Engineer: This site on a tail fiber protein from Pedobacter cryoconitis mixes lysines, aromatic rings and exposed loop backbone. How does an antibody Fv cover such a surface while making up for the water it displaces?

The target is: MANAWYTYNGTGDPTLASSYSKLTGKPICLSGTVVCAIYAPAGGLFPFSPLSANILCYIDDGLSTLVPQPQLPAGTKYFVYMRQP

The starting binder is: VH: EVQLVESGGGLVQPGGSLRLSCAASGFTFSDYYMNWVRQAPGKGLEWVGEIRPKSDGGTTHYAESVKGRFTISRDDSKNSLYLQMNSLKTEDTAVYYCARDFFFPLPDGPEEEKTNPWGQGTTVTVSS VL: DIVMTQTPLSLSVTPGQPASISCKSSQSLEEFPGVNLLNWVLQKPGQSPQRLIYEASNRDSGVPDRFSGSGSGTDFTLKISRVEAEDVGVYYCMQVYSEPTFGQGTKLEIK

Computed backbone of the complex, before any changes:
Amino acid sequence: MANAWYTYNGTGDPTLASSYSKLTGKPICLSGTVVCAIYAPAGGLFPFSPLSANILCYIDDGLSTLVPQPQLPAGTKYFVYMRQP
Amino acid sequence: EVQLVESGGGLVQPGGSLRLSCAASGFTFSDYYMNWVRQAPGKGLEWVGEIRPKSDGGTTHYAESVKGRFTISRDDSKNSLYLQMNSLKTEDTAVYYCARDFFFPLPDGPEEEKTNPWGQGTTVTVSS
Amino acid sequence: DIVMTQTPLSLSVTPGQPASISCKSSQSLEEFPGVNLLNWVLQKPGQSPQRLIYEASNRDSGVPDRFSGSGSGTDFTLKISRVEAEDVGVYYCMQVYSEPTFGQGTKLEIK
Repeated sequence: MANAWYTYNGTGDPTLASSYSKLTGKPICLSGTVVCAIYAPAGGLFPFSPLSANILCYIDDGLSTLVPQPQLPAGTKYFVYMRQP
Repeated sequence: EVQLVESGGGLVQPGGSLRLSCAASGFTFSDYYMNWVRQAPGKGLEWVGEIRPKSDGGTTHYAESVKGRFTISRDDSKNSLYLQMNSLKTEDTAVYYCARDFFFPLPDGPEEEKTNPWGQGTTVTVSS
Repeated sequence: DIVMTQTPLSLSVTPGQPASISCKSSQSLEEFPGVNLLNWVLQKPGQSPQRLIYEASNRDSGVPDRFSGSGSGTDFTLKISRVEAEDVGVYYCMQVYSEPTFGQGTKLEIK
């Protein structure tokens, strides 16, 4: 199953797949108080539902820390990006 | 028609310096992680380092074997990636490749942006 | 660093026969269930490396379907269902979970 980037619609519960829309490019965001984008298994226009435990943890950590996730290990890539409202 | 073209390779003595360039075209260079990978004669591939886009913090990361001696930089206005190599050793002799991000395809982007292009390589020989 | 170990290091195959290459990592490469951050790369003689497989099992565009990747966690396999003369070269697994590292390479030859 292929993965895709999905952007948060700006409304609704960020832990629900229905709160996201498919993104056709790289996320152009980094840090902030709301979710910007997630990398998730593609369910079509929405991510596959439900969102995985790892994605949910990264969303929660992003909301708590205001930086993209994960931050460790060194050299890891980000799978959840944050933005300012 | 994504292209990466390395240049600047040559013959240099141990302790010397050399600067490699990688000219990029056919994609939005500023959006991508860029990497240097090298291959010593008759040997396997060894990752040298990466530089992240400004949008991801612009940080650099290096293999332990080159840390403190090599510096990666980019000039997004010129679509160019650079490798400054200082304090060169004979074990740095290799073909040096630049490569676009190894990991995140753009699954809904144009076919050219879904690939992992490598350049043709430029040869660095460190020899007394 | 995550150590990648390939076996065998050399393979000699009759055309039309299958080939299989194993790759083991010193740590799990599974970021999410079903998402393993491992690539397979081929370097044909005299050429630059090219990616064949990303995320353990997804073929890059233009890669023939006789190539397949499988595995998860720490154990991965690249299979070629019928080796052709154009498949000669050195195959590398590489992890992209953290700072990238490569396996030693597996040289595929036609006998």

Analyst: The structures are models and the binding effects are estimates, none tested experimentally. H: and L: mark the binder's heavy and light chains, and target residues have no prefix. Numbering is sequential along each chain.

Engineer: Does H:Arg52→Lys bind the target more tightly than the starting design, our incumbent?

Analyst: No, predicted binding is weaker. Arginine hydrogen-bonds to the backbone of Gly75 and Thr76, despite the nearby positive Lys77. Lysine bonds to Tyr78 instead, suggesting that charge alone cannot replace arginine's branched donor group.

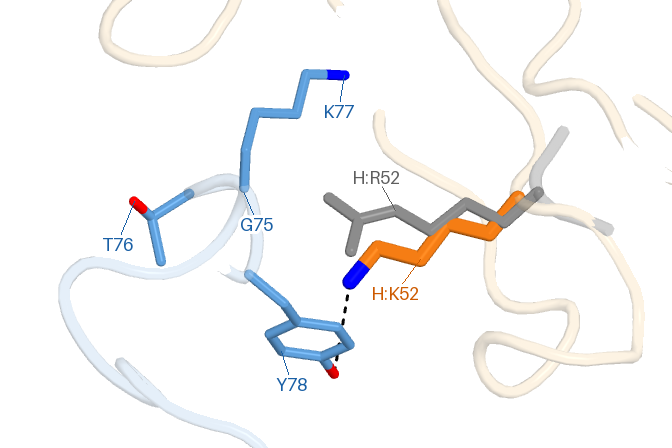
H:Arg52→Lys beside Gly75, Thr76 and Tyr78, with the old side chain gray, the new orange and target residues blue. Only one of the repeated predictions is pictured each time, with dashes for its possible hydrogen bonds; only those that persist from model to model count as bonds in the text.

Engineer: Weaker or stronger: H:Arg52→Asn with H:Pro107→Ser?

Analyst: Weaker, as modelled. H:Ser107 trades proline's faint touch on Asn3 for contact with Ala4 and a hydrogen bond to the Leu23 backbone. H:Asn52 loses arginine's backbone bonds, which probably outweighs that.

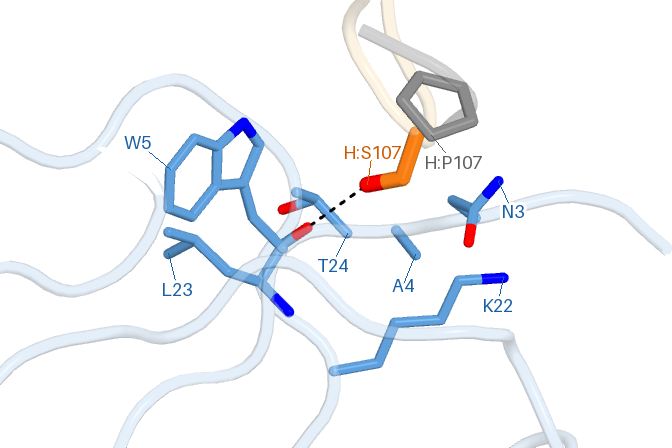
H:Pro107→Ser with Asn3, Ala4 and Leu23.

Engineer: In which direction do H:Tyr33→Ile and H:Asp108→Asn push binding?

Analyst: Downward, in the prediction. The ring's packing against Lys77 and the salt bridge to Lys22 both disappear, although H:Asp56 gains contact with Tyr78. Either loss could be responsible.

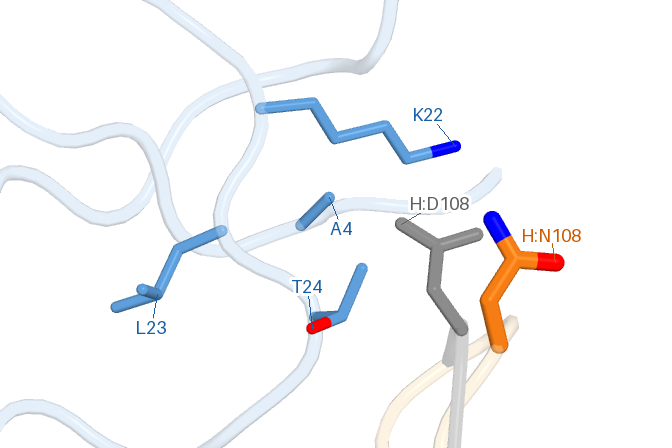
H:Asp108→Asn near Lys22 and Thr24.

Engineer: Does H:Arg52→Ser with L:Tyr97→Ser bind more tightly than the incumbent?

Analyst: No, computed binding is weaker. Either residue at L:97 only grazes Thr76, while H:Ser52 keeps no lasting contact, again implicating the missing arginine.

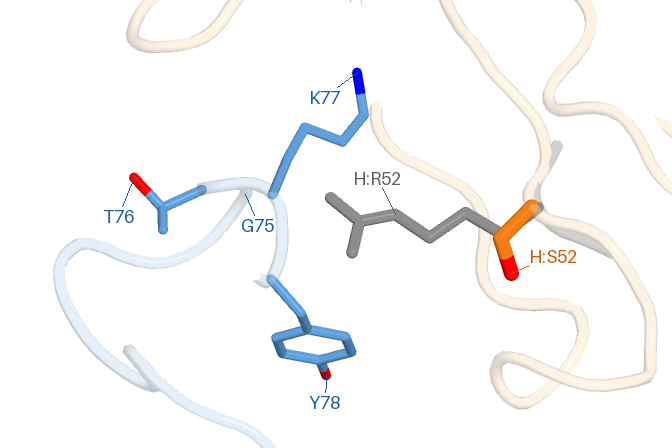
H:Arg52→Ser beside Gly75 and Thr76.

Engineer: Weaker or stronger: H:Arg52→Lys plus L:Glu31→Asp?

Analyst: Weaker, by prediction. L:Asp31 preserves the hydrogen bonds to Asn54 and Tyr58 and the Phe79 contact. It adds packing against Tyr58, and L:Leu37 meets Phe79. That apparently cannot compensate for H:Lys52, which abandons the target backbone and merely brushes Tyr78.

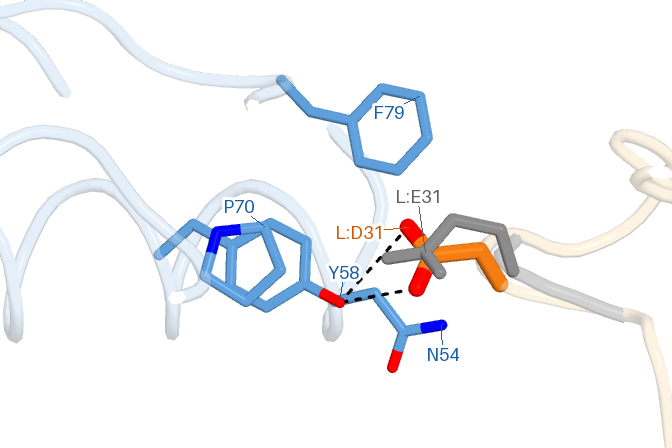
L:Glu31→Asp among Asn54, Tyr58 and Phe79.

Engineer: Which way do H:Pro107→Asp and L:Glu31→Asp push binding?

Analyst: Nowhere; the estimate stays about level. The light chain repeats the previous round's gains, H:Asp107 skims Ala2 and Asn3, and H:Asp108 loses packing against Lys22. The incumbent stays.

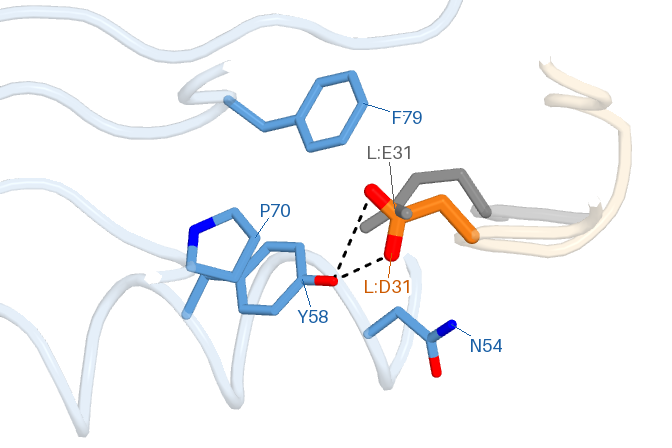
L:Glu31→Asp with Asn54, Tyr58 and Phe79.

Engineer: Does L:Tyr97→Lys tighten binding?

Analyst: No, predicted binding is essentially unchanged. Tyrosine hardly reaches Thr76, and lysine only grazes Thr76 and Lys77, so there seems little to lose in this pose.

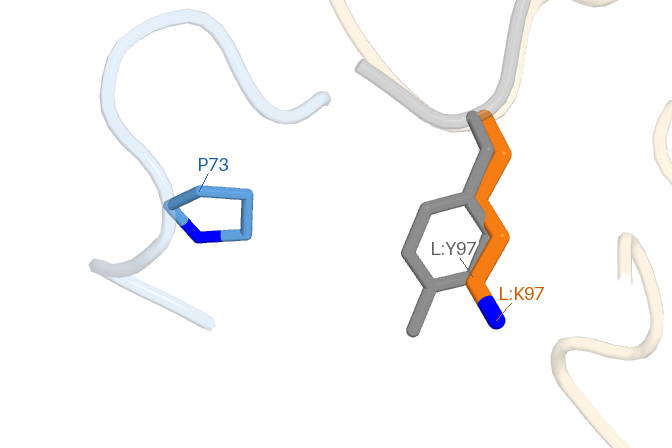
L:Tyr97→Lys near Pro73.

Engineer: Weaker or stronger: L:Glu31→Arg?

Analyst: Neither, in the model. A hydrogen bond to Thr76 replaces those to Asn54 and Tyr58, while the Phe79 contact persists. This position appears to accept either charge.

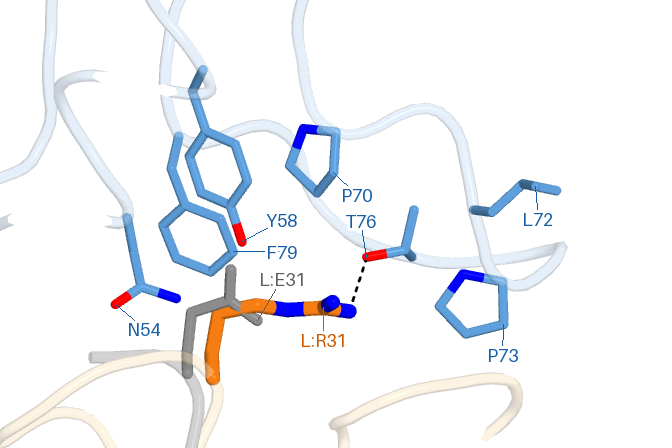
L:Glu31→Arg among Asn54, Tyr58, Thr76 and Phe79.

Engineer: In which direction does H:Arg52→Thr push binding?

Analyst: Downward, as computed. The pose is too uncertain to assign contacts, but threonine is plausibly too short to reproduce arginine's bonds.

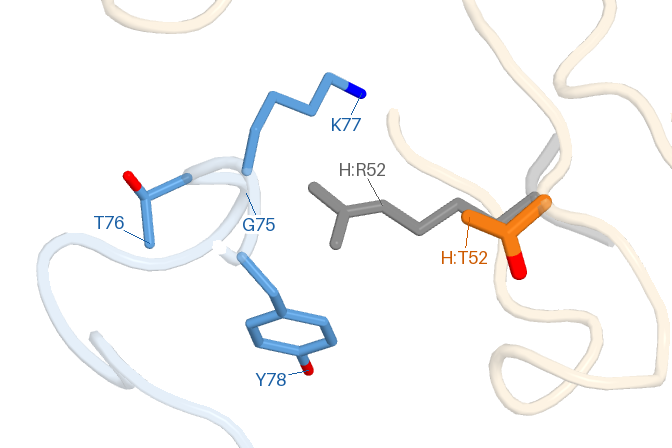
H:Arg52→Thr with Gly75 and Thr76.

Engineer: Does H:Asp56→Ile bind more tightly than the incumbent?

Analyst: No, predicted binding is far weaker. Aspartate forms a salt bridge with Lys26 and both touches and hydrogen-bonds to Tyr81. Isoleucine can supply neither polar interaction, a likely explanation, although the variant cannot be placed reliably.

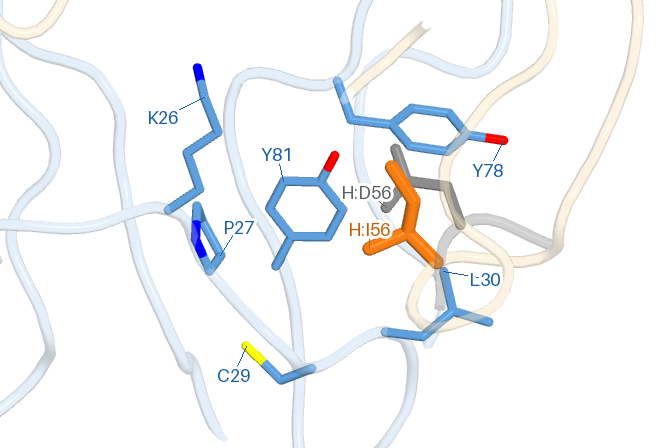
H:Asp56→Ile with Lys26 and Tyr81.

Engineer: Weaker or stronger: L:Pro33→Ala with L:Pro100→Asp?

Analyst: Stronger, by prediction, and both enter the incumbent. Neither proline holds a lasting contact. L:Asp100 now forms a salt bridge with Lys77, while L:Ala33 brushes Pro41. Nearby, the L:Val96 backbone bonds to Lys77, L:Ser98 bonds to the Ala74 backbone, and L:Leu37 meets Phe79. Charge pairing and freer loops may both help, but their shares cannot be separated.

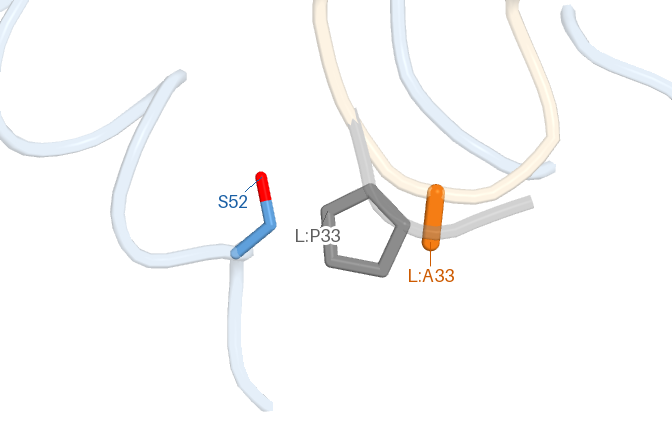
L:Pro33→Ala near Ser52.

Engineer: Where do L:Glu31→Arg and L:Tyr97→Trp push binding?

Analyst: Nowhere much, in the model, so neither is kept. L:Arg31 exchanges a backbone bond to Asn54 for hydrogen bonds to Thr76 and the Leu72 backbone, plus packing against Pro70 and Phe79. Tryptophan rests on Pro73, as the incumbent's tyrosine now does. Extra contacts need not bring a gain.

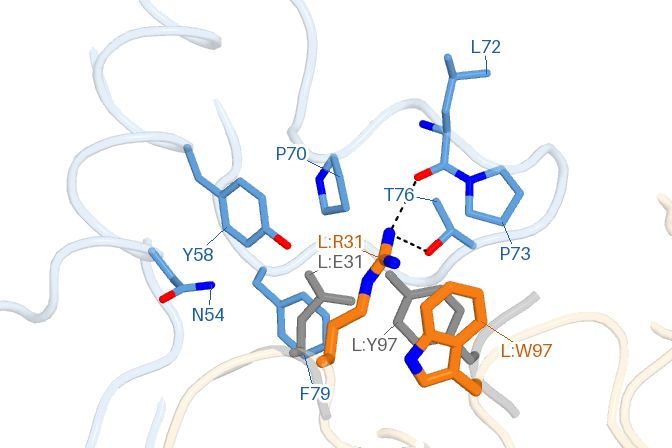
L:Glu31→Arg and L:Tyr97→Trp around Pro70, Pro73, Thr76 and Phe79.

Engineer: Do H:Pro105→Val and H:Leu106→Phe tighten binding?

Analyst: Yes, modelled binding is tighter, and both carry forward. Leucine lies against Gly25, whereas phenylalanine spans Trp5, Thr24, Gly25 and Lys26. H:Val105 gives up a faint Tyr39 contact, L:Val35 gains packing against Asn3, and L:Tyr97 leaves Pro73. The broad ring seems suited to this patch, though proline removal may also contribute.

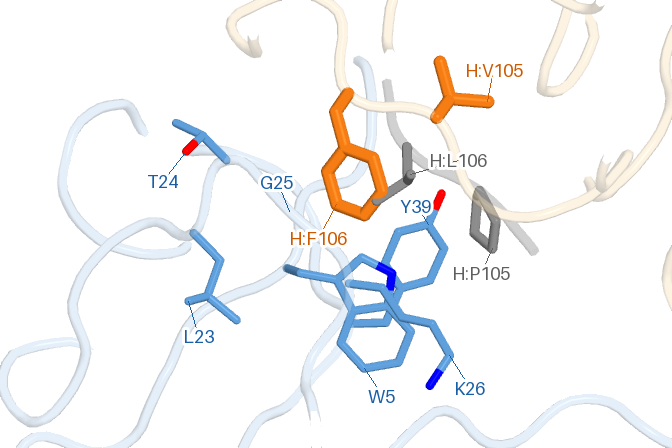
H:Pro105→Val and H:Leu106→Phe with Trp5, Gly25, Lys26 and Tyr39.

Engineer: Weaker or stronger: L:Glu99→Ser?

Analyst: Neither, as predicted, and the incumbent stands. Glutamate only skims Ala74, Gly75 and Lys77, and serine just Gly75, so the position looks peripheral. The L:Glu31 backbone regains its Asn54 bond without evident benefit.

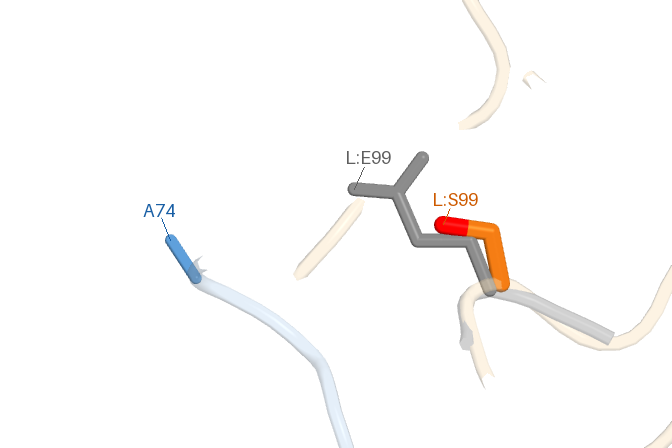
L:Glu99→Ser near Ala74.

Engineer: In which direction does L:Gly34→Asp push binding?

Analyst: Upward, in the prediction, and it joins the incumbent. Glycine has no stable contact, whereas aspartate hydrogen-bonds to Ser52 and Asn54. This substitution comes alone, so the gain belongs to it, probably because a carboxylate suits those donors, though the pose also adjusts.

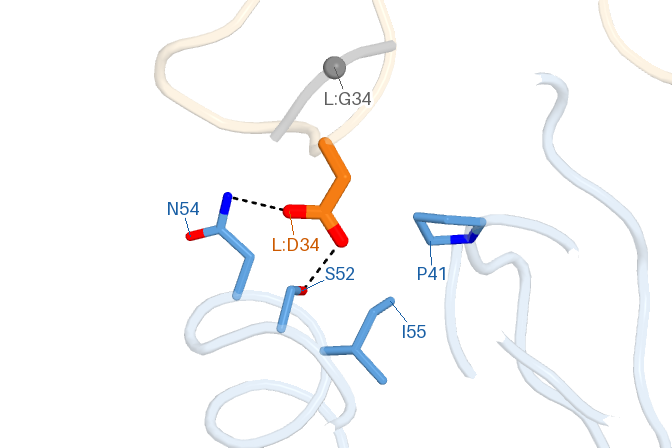
L:Gly34→Asp beside Ser52 and Asn54, with the old binder laid onto the new pose.

Engineer: Does H:Gly109→Glu with L:Tyr97→Lys bind more tightly than that?

Analyst: No, computed binding is weaker. In this incumbent, L:Tyr97 lies against Pro73 and Phe79, hydrogen-bonds to Thr76 and pairs backbone to backbone with Lys77. Lysine retains only the backbone bond, while H:Glu109 adds a mere brush with Thr24. Contacts from L:Glu31 through L:Asp34 also rearrange, losing the Ser52 bond among others. A substitution tolerated earlier may be costly now that the ring is engaged.

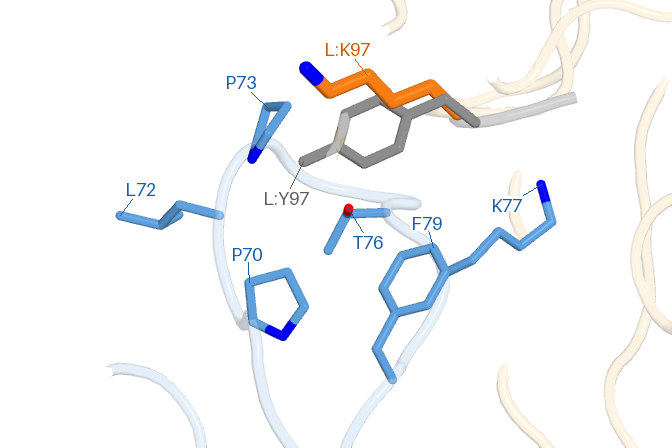
L:Tyr97→Lys among Pro73, Thr76, Lys77 and Phe79.

Engineer: Weaker or stronger: H:Pro110→Ser with L:Tyr97→Lys?

Analyst: Far weaker, as modelled. L:Lys97 loses even the backbone bond. H:Phe103 leaves Tyr39, L:Phe32 loses its Tyr58 bond and L:Ala33 leaves Phe79, despite new heavy-chain contacts with Lys26, Ile28 and Tyr81. Neither residue at H:110 engages the target, so direct contacts do not explain its role; it might alter loop shape.

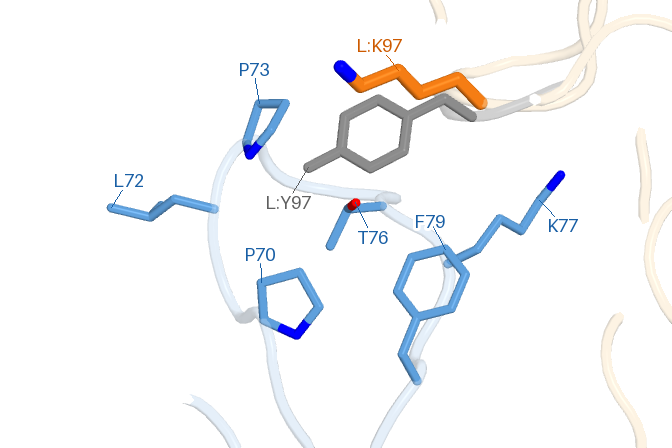
L:Tyr97→Lys with Pro73, Thr76, Lys77 and Phe79.

Engineer: Which design comes out best overall?

Analyst: The one carrying H:Pro105→Val, H:Leu106→Phe, L:Pro33→Ala, L:Gly34→Asp and L:Pro100→Asp. Its predicted binding is far better than the start's, and its interface is modelled with confidence.

Its sequence is: VH: EVQLVESGGGLVQPGGSLRLSCAASGFTFSDYYMNWVRQAPGKGLEWVGEIRPKSDGGTTHYAESVKGRFTISRDDSKNSLYLQMNSLKTEDTAVYYCARDFFFVFPDGPEEEKTNPWGQGTTVTVSS VL: DIVMTQTPLSLSVTPGQPASISCKSSQSLEEFADVNLLNWVLQKPGQSPQRLIYEASNRDSGVPDRFSGSGSGTDFTLKISRVEAEDVGVYYCMQVYSEDTFGQGTKLEIK

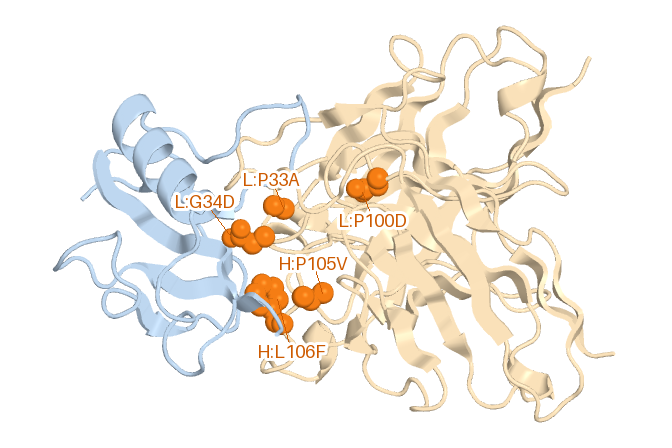
The whole final complex, with the target pale blue, the binder pale orange and side chains that differ from the start as orange spheres.

Engineer: What does this target want from a binder?

Analyst: The predictions favor carboxylates facing its lysines: H:Asp56 at Lys26 and, on evidence from paired substitutions, L:Asp100 at Lys77 and H:Asp108 at Lys22. They favor arginine at H:52 for the Gly75 and Thr76 backbone, and aspartate at L:34 for Ser52 and Asn54. Aromatic rings supply much of the packing, with H:Phe103, H:Phe104 and H:Phe106 around Trp5, H:Tyr33 against Lys26 and Lys77, and L:Tyr97 against Pro73 and Phe79.

L:31 and L:99 appear tolerant. The models disfavor replacing H:Arg52, even with lysine, putting a hydrophobic residue like isoleucine at H:56, and probably removing the L:Tyr97 ring once it is seated against the target.